# Side-chain swaps in a minibinder against a DUF4440 protein

A proline, set in a loop between a methionine and an aspartate, marks the site examined here on a DUF4440 domain-containing protein from Anaeromyxobacter. The binder is a 94-residue minibinder. No experiments inform this work, so all structures and binding effects are computed predictions.

Target sequence: MESTQGFGMQEEKAEPALETAWKKFTEAFNRFDAKEVASCWAEDGTLITPSGEVGRGRAGVETAYRHDCETILSGTRSRFDISSVRRLGSELAFLDLDHELQNFRMPDGTTQTMKLHLVVLAKRSGNGWQWLDARPYAFLPKPPSIH

Starting binder: SLSLAEIYSGLAEVAKRAAKKQRKKGNEEKAKEAEKHAKKFKKYAKKAEEGGEKDLPKPGDKFTDELSGLFSLVDPDSEDKEEAERLFWAYMFR

Co-folded model of the target and the binder:
């Protein structure tokens, strides 16, 4: 008798505490408040920015995020949508998020919405969640023309 | 991926073509402005080749402003516009 194989892992909905933590992060992010943004990380957490800058610990995260505020994020507004949540036991969650970076200023005077991605390993902390590791990135620009 | 020297060399070439096109249209002042951009970007490309990247504009508002002047001199429906945009993106996310 052949046993039936189980299905693969299904995406889980974010629990209310995780959504609350993410909304707090998003609000701080859009205020460009680097200390408040960094407070969303665990003390030993990390950030690697799309430019490759590494922030270690809350102080390092604060510095790396502040640099982005002065460059890529200047004048923008962000929307983060959780696209998947994978629980890794009771204390960890692996998140995929779609990041819309709105009002990105182009040299021709127009603005664009950039479609970015964010991966987060979140750690439970008491009744809430903190970011242990965050990896935002952008897709490469269009390939150069081939002549 | 493109090096910073390649990015600025490409921008210099876009500016040179823009100068030729503006002069062909009789827009001498715009052609001279485009030539100023070409010379500047050539100098930036040379500096990048020599390891002087720290002295060049960083990604962000200053680089965007640097290109804004060039974009005003390029035909918006042209391959030169598309090339300048590719070079802009290459640096902004370099």
């Amino acid at each position: 008798m052949e046993s039936t194989q189980g299905f693969g892992m299904q995406e889980e909905k974010a629990e209310p505490a995780l959504e609350t933590a993410w909304k707090k992060f998003t609000e701080a992010f859009n205020r460009f408040d680097a200390k408040e943004v960094a407070s969303c990380w665990a003390e030993d957490g990390t950030l690697i920015t799309p430019s490759g800058e590494v922030g270690r610990g809350r102080a390092g995260v604060e510095t790396a995020y502040r640099h982005d505020c002065e460059t890529i994020l200047s004048g923008t507004r962000s929307r983060f949508d959780i696209s998947s949540v994978r629980r890794l036991g009771s204390e960890l969650a692996f998140l995929d998020l779609d990041h819309e970076l709105q009002n990105f200023r182009m040299p021709d005077g127009t603005t664009q919405t950039m479609k970015l991605h964010l991966v987060v390993l979140a750690k439970r902390s008491g009744n809430g969640w903190q970011w242990l590791d965050a990896r935002p990135y952008a897709f490469l620009p269009k390939p150069p023309s081939i002549h | 991926s493109l090096s910073l020297a390649e990015i600025y060399s490409g921008l210099a070439e876009v500016a040179k073509r823009a100068a030729k096109k503006q002069r062909k249209k009789g827009n001498e002042e715009k052609a001279k402005e485009a030539e100023k951009h070409a010379k500047k970007f050539k100098k930036y490309a040379k500096k990048a080749e020599e390891g002087g990247e720290k002295d060049l504009p960083k990604p962000g508002d200053k680089f965007t402003d640097e290109l804004s002047g060039l974009f005003s001199l390029v035909d918006p429906d042209s391959e030169d516009k598309e090339e300048a945009e590719r070079l802009f993106w290459a640096y902004m996310f370099r």

The binder's third helix lies against target Pro107 through Thr64, Leu67, Ser68 and Phe71. Its fourth helix presents Phe88, Trp89, Met92 and Phe93 to a hydrophobic patch formed by target Ile72, Phe104, Met106 and Met114. Each variant is built on the running best, initially this design, and compared with it. Swaps always refer to the binder.

## F88E + M92H

With F88E + M92H in place, predicted binding is far weaker than for the starting design. Binder Phe88 had covered target Phe104, Met106 and Pro107, and Met92 had touched Phe104. The variant has no reliable pose, plausibly because charged and polar groups are costly to bury against this greasy surface.

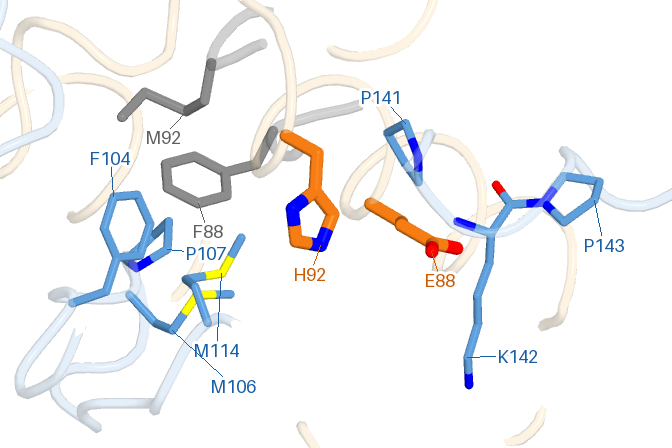
F88E + M92H is laid onto the earlier pose near target Phe104, Met106 and Pro107, with old side chains gray, new ones orange and target residues blue. Throughout, dashed lines are the polar contacts of just the one model drawn; only those that persist from model to model count as bonds in the text.

## F71W + R86S + A90I

These swaps tighten the binder's predicted hold, and the variant becomes the running best. Binder Trp71 meets target Pro107 and Asp108 as phenylalanine did, with a broader ring that may suit the proline. Ser86 and Ile90 make no steady contact. Elsewhere, binder Tyr91 reaches target Thr71 and Met92 forms a backbone hydrogen bond with target Ile72, while salt bridges from Asp61 and Lys81 lapse. No swap can be credited alone.

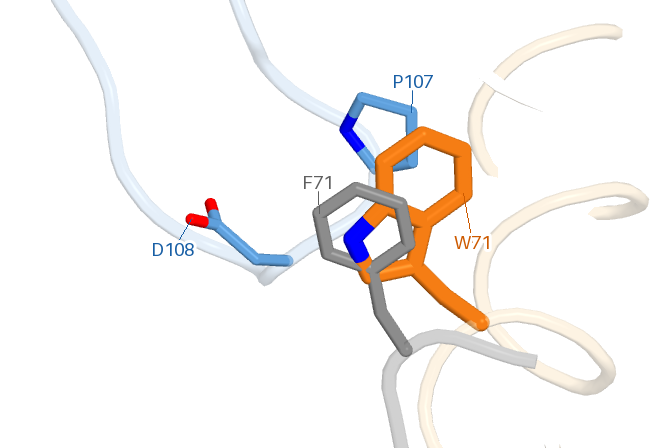
F71W is shown beside target Pro107 and Asp108.

## L67F + W71M

Per the model, binding after L67F + W71M moves sharply downward. Both binder positions had rested on target Pro107, and the variant cannot be placed with confidence. The new residues are still hydrophobic, which suggests that shape matters around this proline.

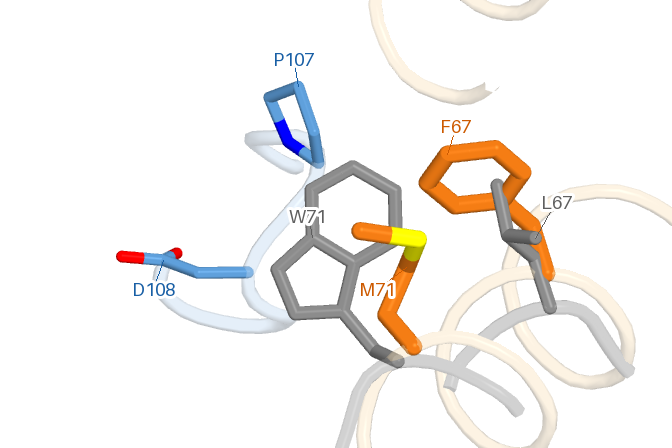
L67F + W71M is shown beside target Pro107 and Asp108.

## G60V + S68L + F88L

With G60V + S68L + F88L, modelled binding is much weaker, and no dependable pose emerges. Binder Gly60 had made a backbone hydrogen bond to target Glu70, and Ser68 had bonded to the backbone of target Pro107. Valine may restrict the loop, leucine cannot replace the serine hydroxyl, and position 88 loses its ring over the hydrophobic patch. Any of these could contribute.

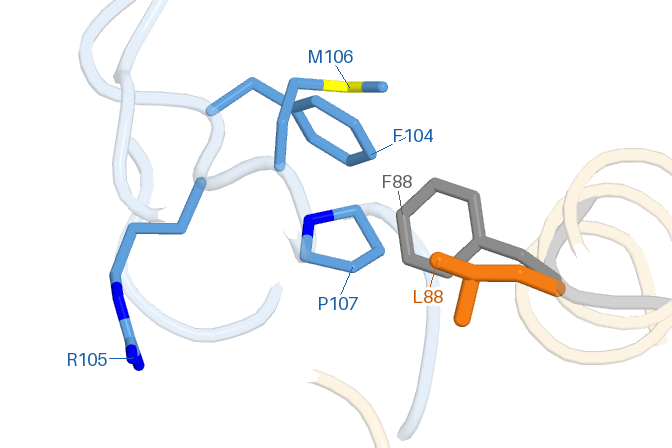
F88L is laid onto the earlier pose near target Phe104, Met106 and Pro107.

## T64H + W71L + F93A

This combination greatly loosens the predicted hold and leaves the pose uncertain. Binder Thr64 had lain along target Arg105, Met106 and Pro107, Trp71 against Pro107 and Asp108, and Phe93 against Pro50 and Ile72. Removing large rings from both helices probably costs buried surface, although the histidine's part is unresolved.

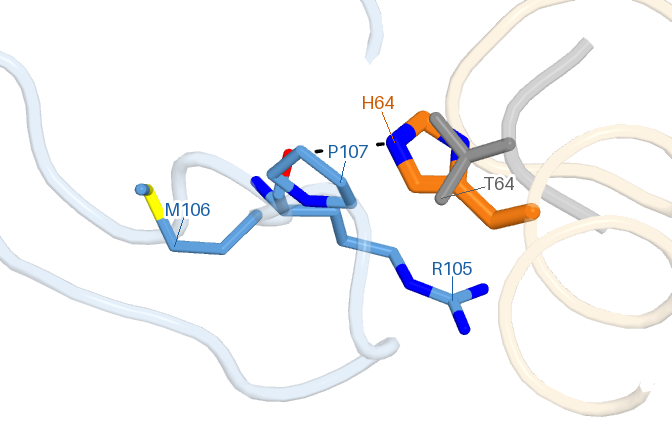
T64H is shown beside target Arg105, Met106 and Pro107.

## D80E + E83D + E85D

Computed binding moves upward after D80E + E83D + E85D, giving a new running best. The swaps preserve charge, and none of the old side chains had a steady contact in the preceding design. In a shifted pose, binder Asp83 meets target Pro144 and Asp85 meets Met106, while Glu80 stays free.

Binder Leu2 and Ser86 also reach target Pro143 and Pro141, respectively, and Lys81 regains its salt bridge to target Asp108, though Ser68 leaves Pro107. The shorter acids may let the fourth helix settle against the target's proline-rich tail.

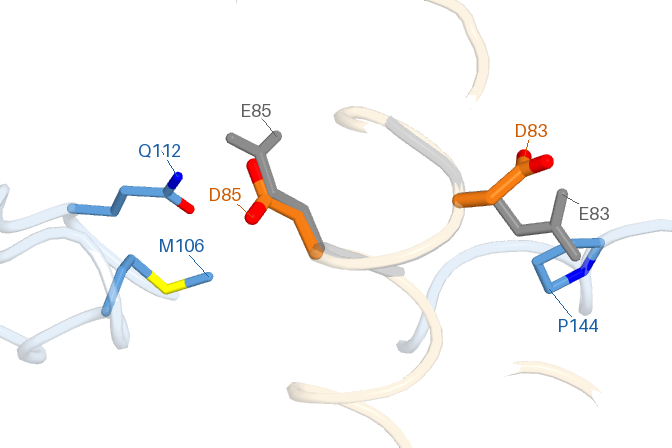
E83D + E85D is shown near target Met106, Gln112 and Pro144, with the old binder laid onto the new pose.

## G10A + D85E + M92F

With G10A + D85E + M92F, binding is predicted to be far weaker. Binder Ala10 only grazes target Ile146, as glycine did, Glu85 stays on Met106, and Phe92 adds Ile72 to its Phe104 contact. However, binder Leu2 leaves target Pro143, Trp89 leaves Met106, and the Lys81 salt bridge breaks. The bulkier residues may disturb the seating, but the contacts do not fully explain so large a drop.

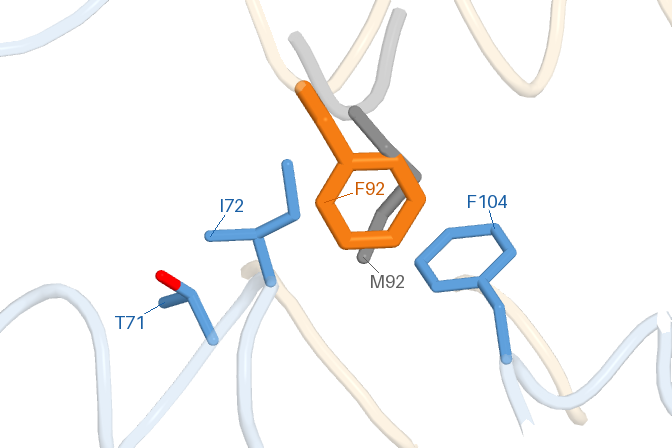
M92F is shown beside target Thr71, Ile72 and Phe104.

## L87V + M92F + R94H

The expected effect of these swaps is a looser hold. Binder Val87 loses leucine's contact with target Pro144, Phe92 stays on Phe104, and His94 gives up a marginal contact with Ser51. Binder Leu2 and Ser86 also lose contacts with target Pro143 and Pro144. A poorer fit to the tail may outweigh new contacts, including a hydrogen bond from binder Asp85 to target Gln112.

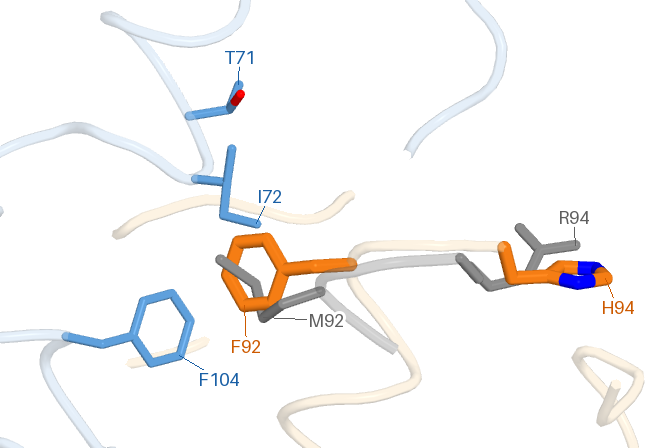
M92F + R94H is shown near target Thr71, Ile72 and Phe104.

## D65E + L67Y + F88L

In the model, binding after D65E + L67Y + F88L falls steeply, and no trustworthy pose remains. Binder Asp65 had formed a salt bridge with target Arg105, while Leu67 and Phe88 had both touched Pro107. Glutamate keeps the charge but changes its reach, and tyrosine may crowd the proline just as position 88 loses its ring.

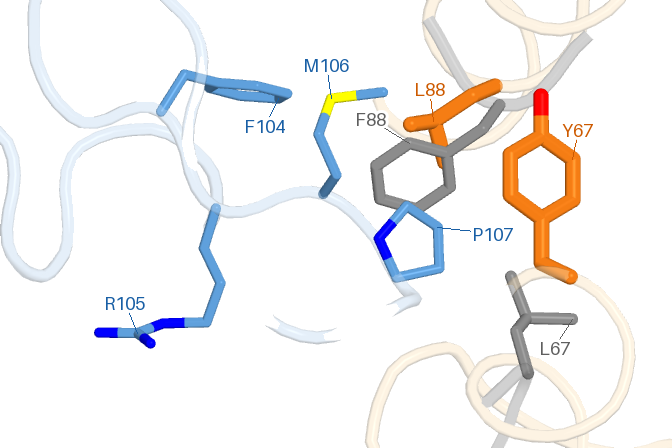
L67Y + F88L is shown near target Phe104, Met106 and Pro107.

## P59F + D85W + M92L

With P59F + D85W + M92L, predicted binding is much weaker, and the binder's placement is unresolved. Binder Pro59 had touched target Thr71, Asp85 had touched Met106, and Met92 had touched Phe104. Losing proline may relax the loop, tryptophan may not fit where aspartate did, and branched leucine is less adaptable than methionine.

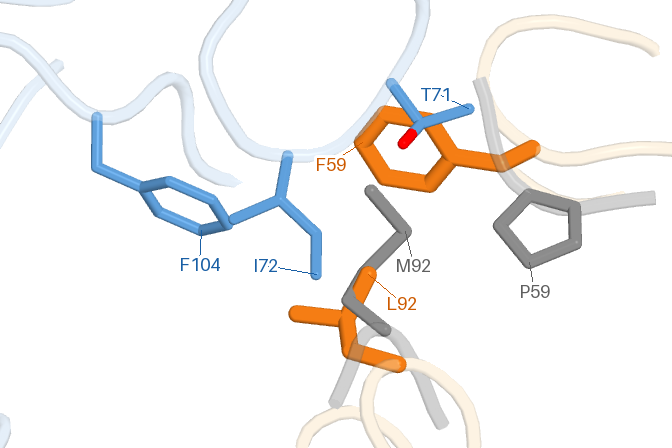
P59F + M92L is shown near target Thr71, Ile72 and Phe104.

## T64W + W89F

This pair makes the modelled hold tighter and is carried forward as the running best. Binder Thr64 had touched only target Pro107, whereas Trp64 spans Arg105, Met106 and Pro107. Binder Phe89 keeps tryptophan's contacts with target Phe104, Met106, Met114 and Pro141, giving up Gln112 and its hydrogen bond. Binder Ser68 again bonds to the Pro107 backbone, and Leu56 reaches target Thr71. Wider coverage of the loop is a plausible cause, though neither swap is tested alone.

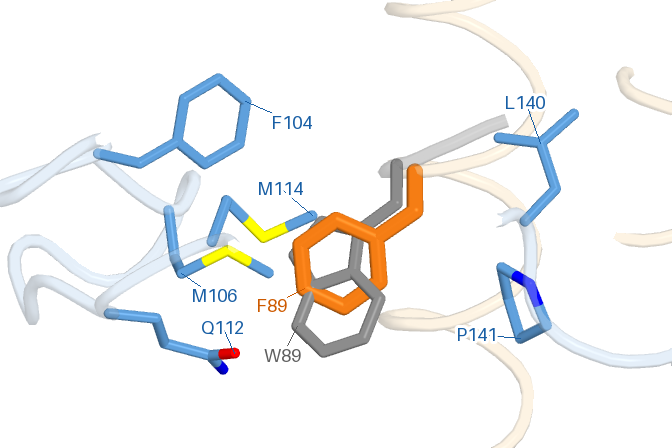
W89F is shown among target Phe104, Met106, Gln112, Met114 and Pro141.

## L2A + E13A + F88L

Predicted binding moves downward after L2A + E13A + F88L. Binder Ala2 still touches target Pro143, and Ala13 remains marginal at Ile146. Leu88 keeps target Met106 and Pro107 but misses Phe104, and neighbouring Phe89 loses target Pro141. Leucine at 88 is thus compatible with a defined pose, but seems to fill the patch less well than phenylalanine.

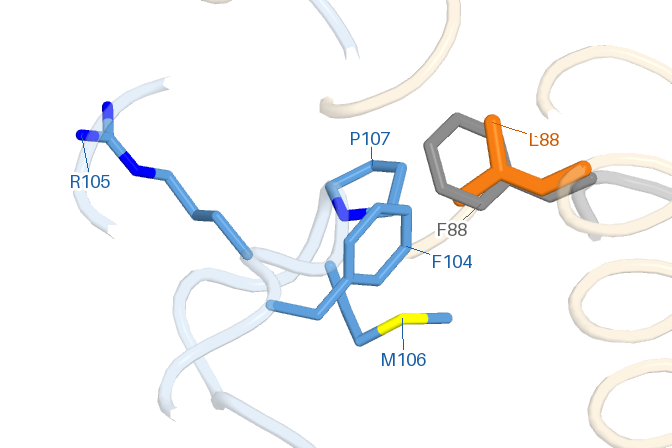
F88L is shown beside target Phe104, Met106 and Pro107.

## G10A + K58H + L87R

With G10A + K58H + L87R, computed binding is far weaker. Binder Ala10 loses a faint contact with target Ile146, and His58 trades a fleeting approach to Glu70 for contact with Thr71. Arg87 only brushes target Pro143, where leucine had rested on Pro144. Binder Leu2 and Ser86 also lose tail contacts, consistent with a long, charged side chain suiting these prolines poorly.

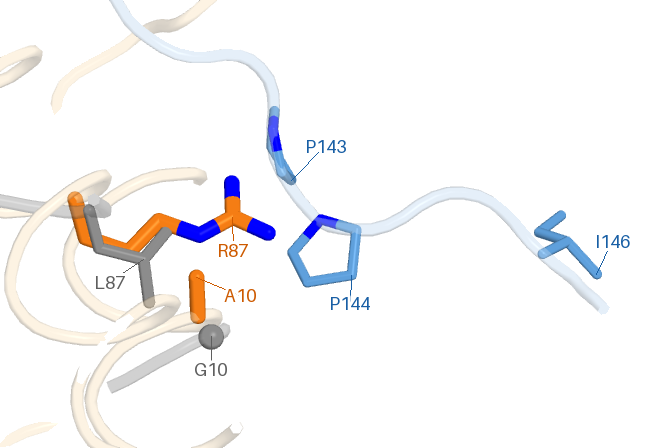
G10A + L87R is shown near target Pro143, Pro144 and Ile146.

## L67F + S68E + D85M

These swaps leave a much looser predicted hold and no credible pose. Binder Leu67 had touched target Pro107, Ser68 had bonded to its backbone, and Asp85 had met Met106. Glutamate cannot donate that hydrogen bond and brings negative charge near target Asp108. The larger residues at 67 and 85 may add crowding.

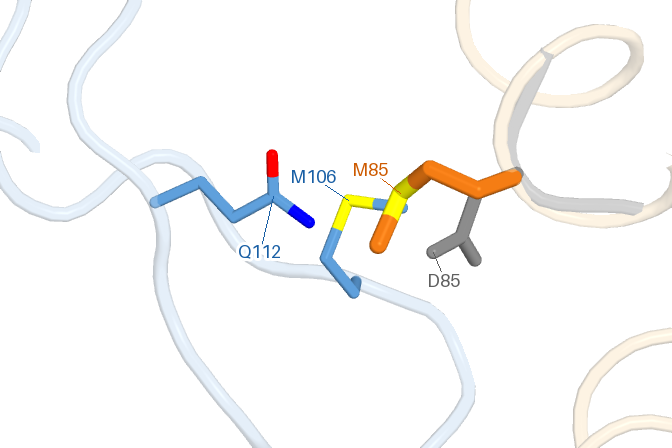
D85M is laid onto the earlier pose beside target Met106 and Gln112.

## E13I + R17L + I90F

According to the model, binding after E13I + R17L + I90F drops sharply. Binder Ile13 makes fuller contact with target Ile146, while Leu17 loses a glancing contact with Ser145. Phe90 meets target Leu140 and Pro144 instead of isoleucine's partners, Pro141 and Pro143. Binder Leu2 also moves from Pro143 to Pro144, and Ser86 leaves Pro141. The tail appears to sit less favorably, even though binder Asp83 gains hydrogen bonds to target Ser145.

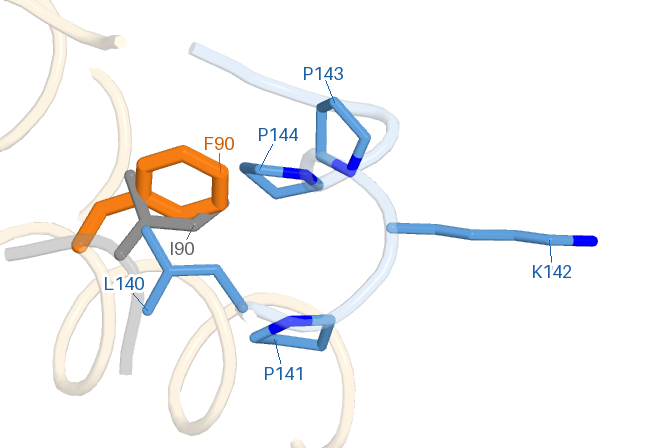
I90F is shown beside the target segment from Leu140 to Pro144.

## T64W + F71W + D80E + E83D + E85D + R86S + W89F + A90I

The overall best is the T64W + W89F variant, which carries all the swaps in this heading. Its modelled interface is confident, and its predicted binding is far stronger than that of the starting design.

Final binder: SLSLAEIYSGLAEVAKRAAKKQRKKGNEEKAKEAEKHAKKFKKYAKKAEEGGEKDLPKPGDKFWDELSGLWSLVDPDSEEKEDADSLFFIYMFR

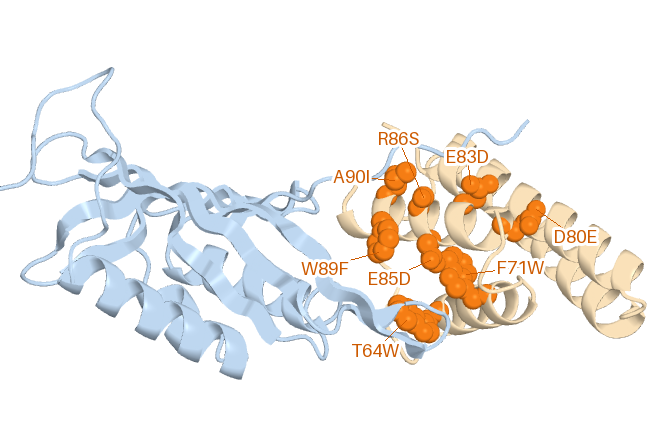
The whole final complex is shown with the target pale blue, the binder pale orange and side chains that differ from the start as orange spheres.

Because swaps always came in groups, preferences at single positions are inferences. Around target Pro107, the predictions favor broad rings at binder positions 64 and 71, leucine at 67, and serine at 68 to bond with the backbone. Over the patch centred on target Phe104 and Met106, they favor phenylalanines at binder 88, 89 and 93 with flexible methionine at 92. A short aspartate at binder 85 sits beside Met106, and binder Lys81 pairs with target Asp108. Along the target's proline-rich tail, the favored binder residues are aliphatic Leu2, Leu87 and Ile90, with compact Asp83 and Ser86.

The predictions argue against combinations that put charge at binder 68, 87 or 88, remove the rings at 71, 88 or 93, enlarge 85, or introduce rings at 67, 90 or 92. Overall, they favor closely fitted nonpolar surfaces that engage the Pro107 loop, the hydrophobic patch and the tail together.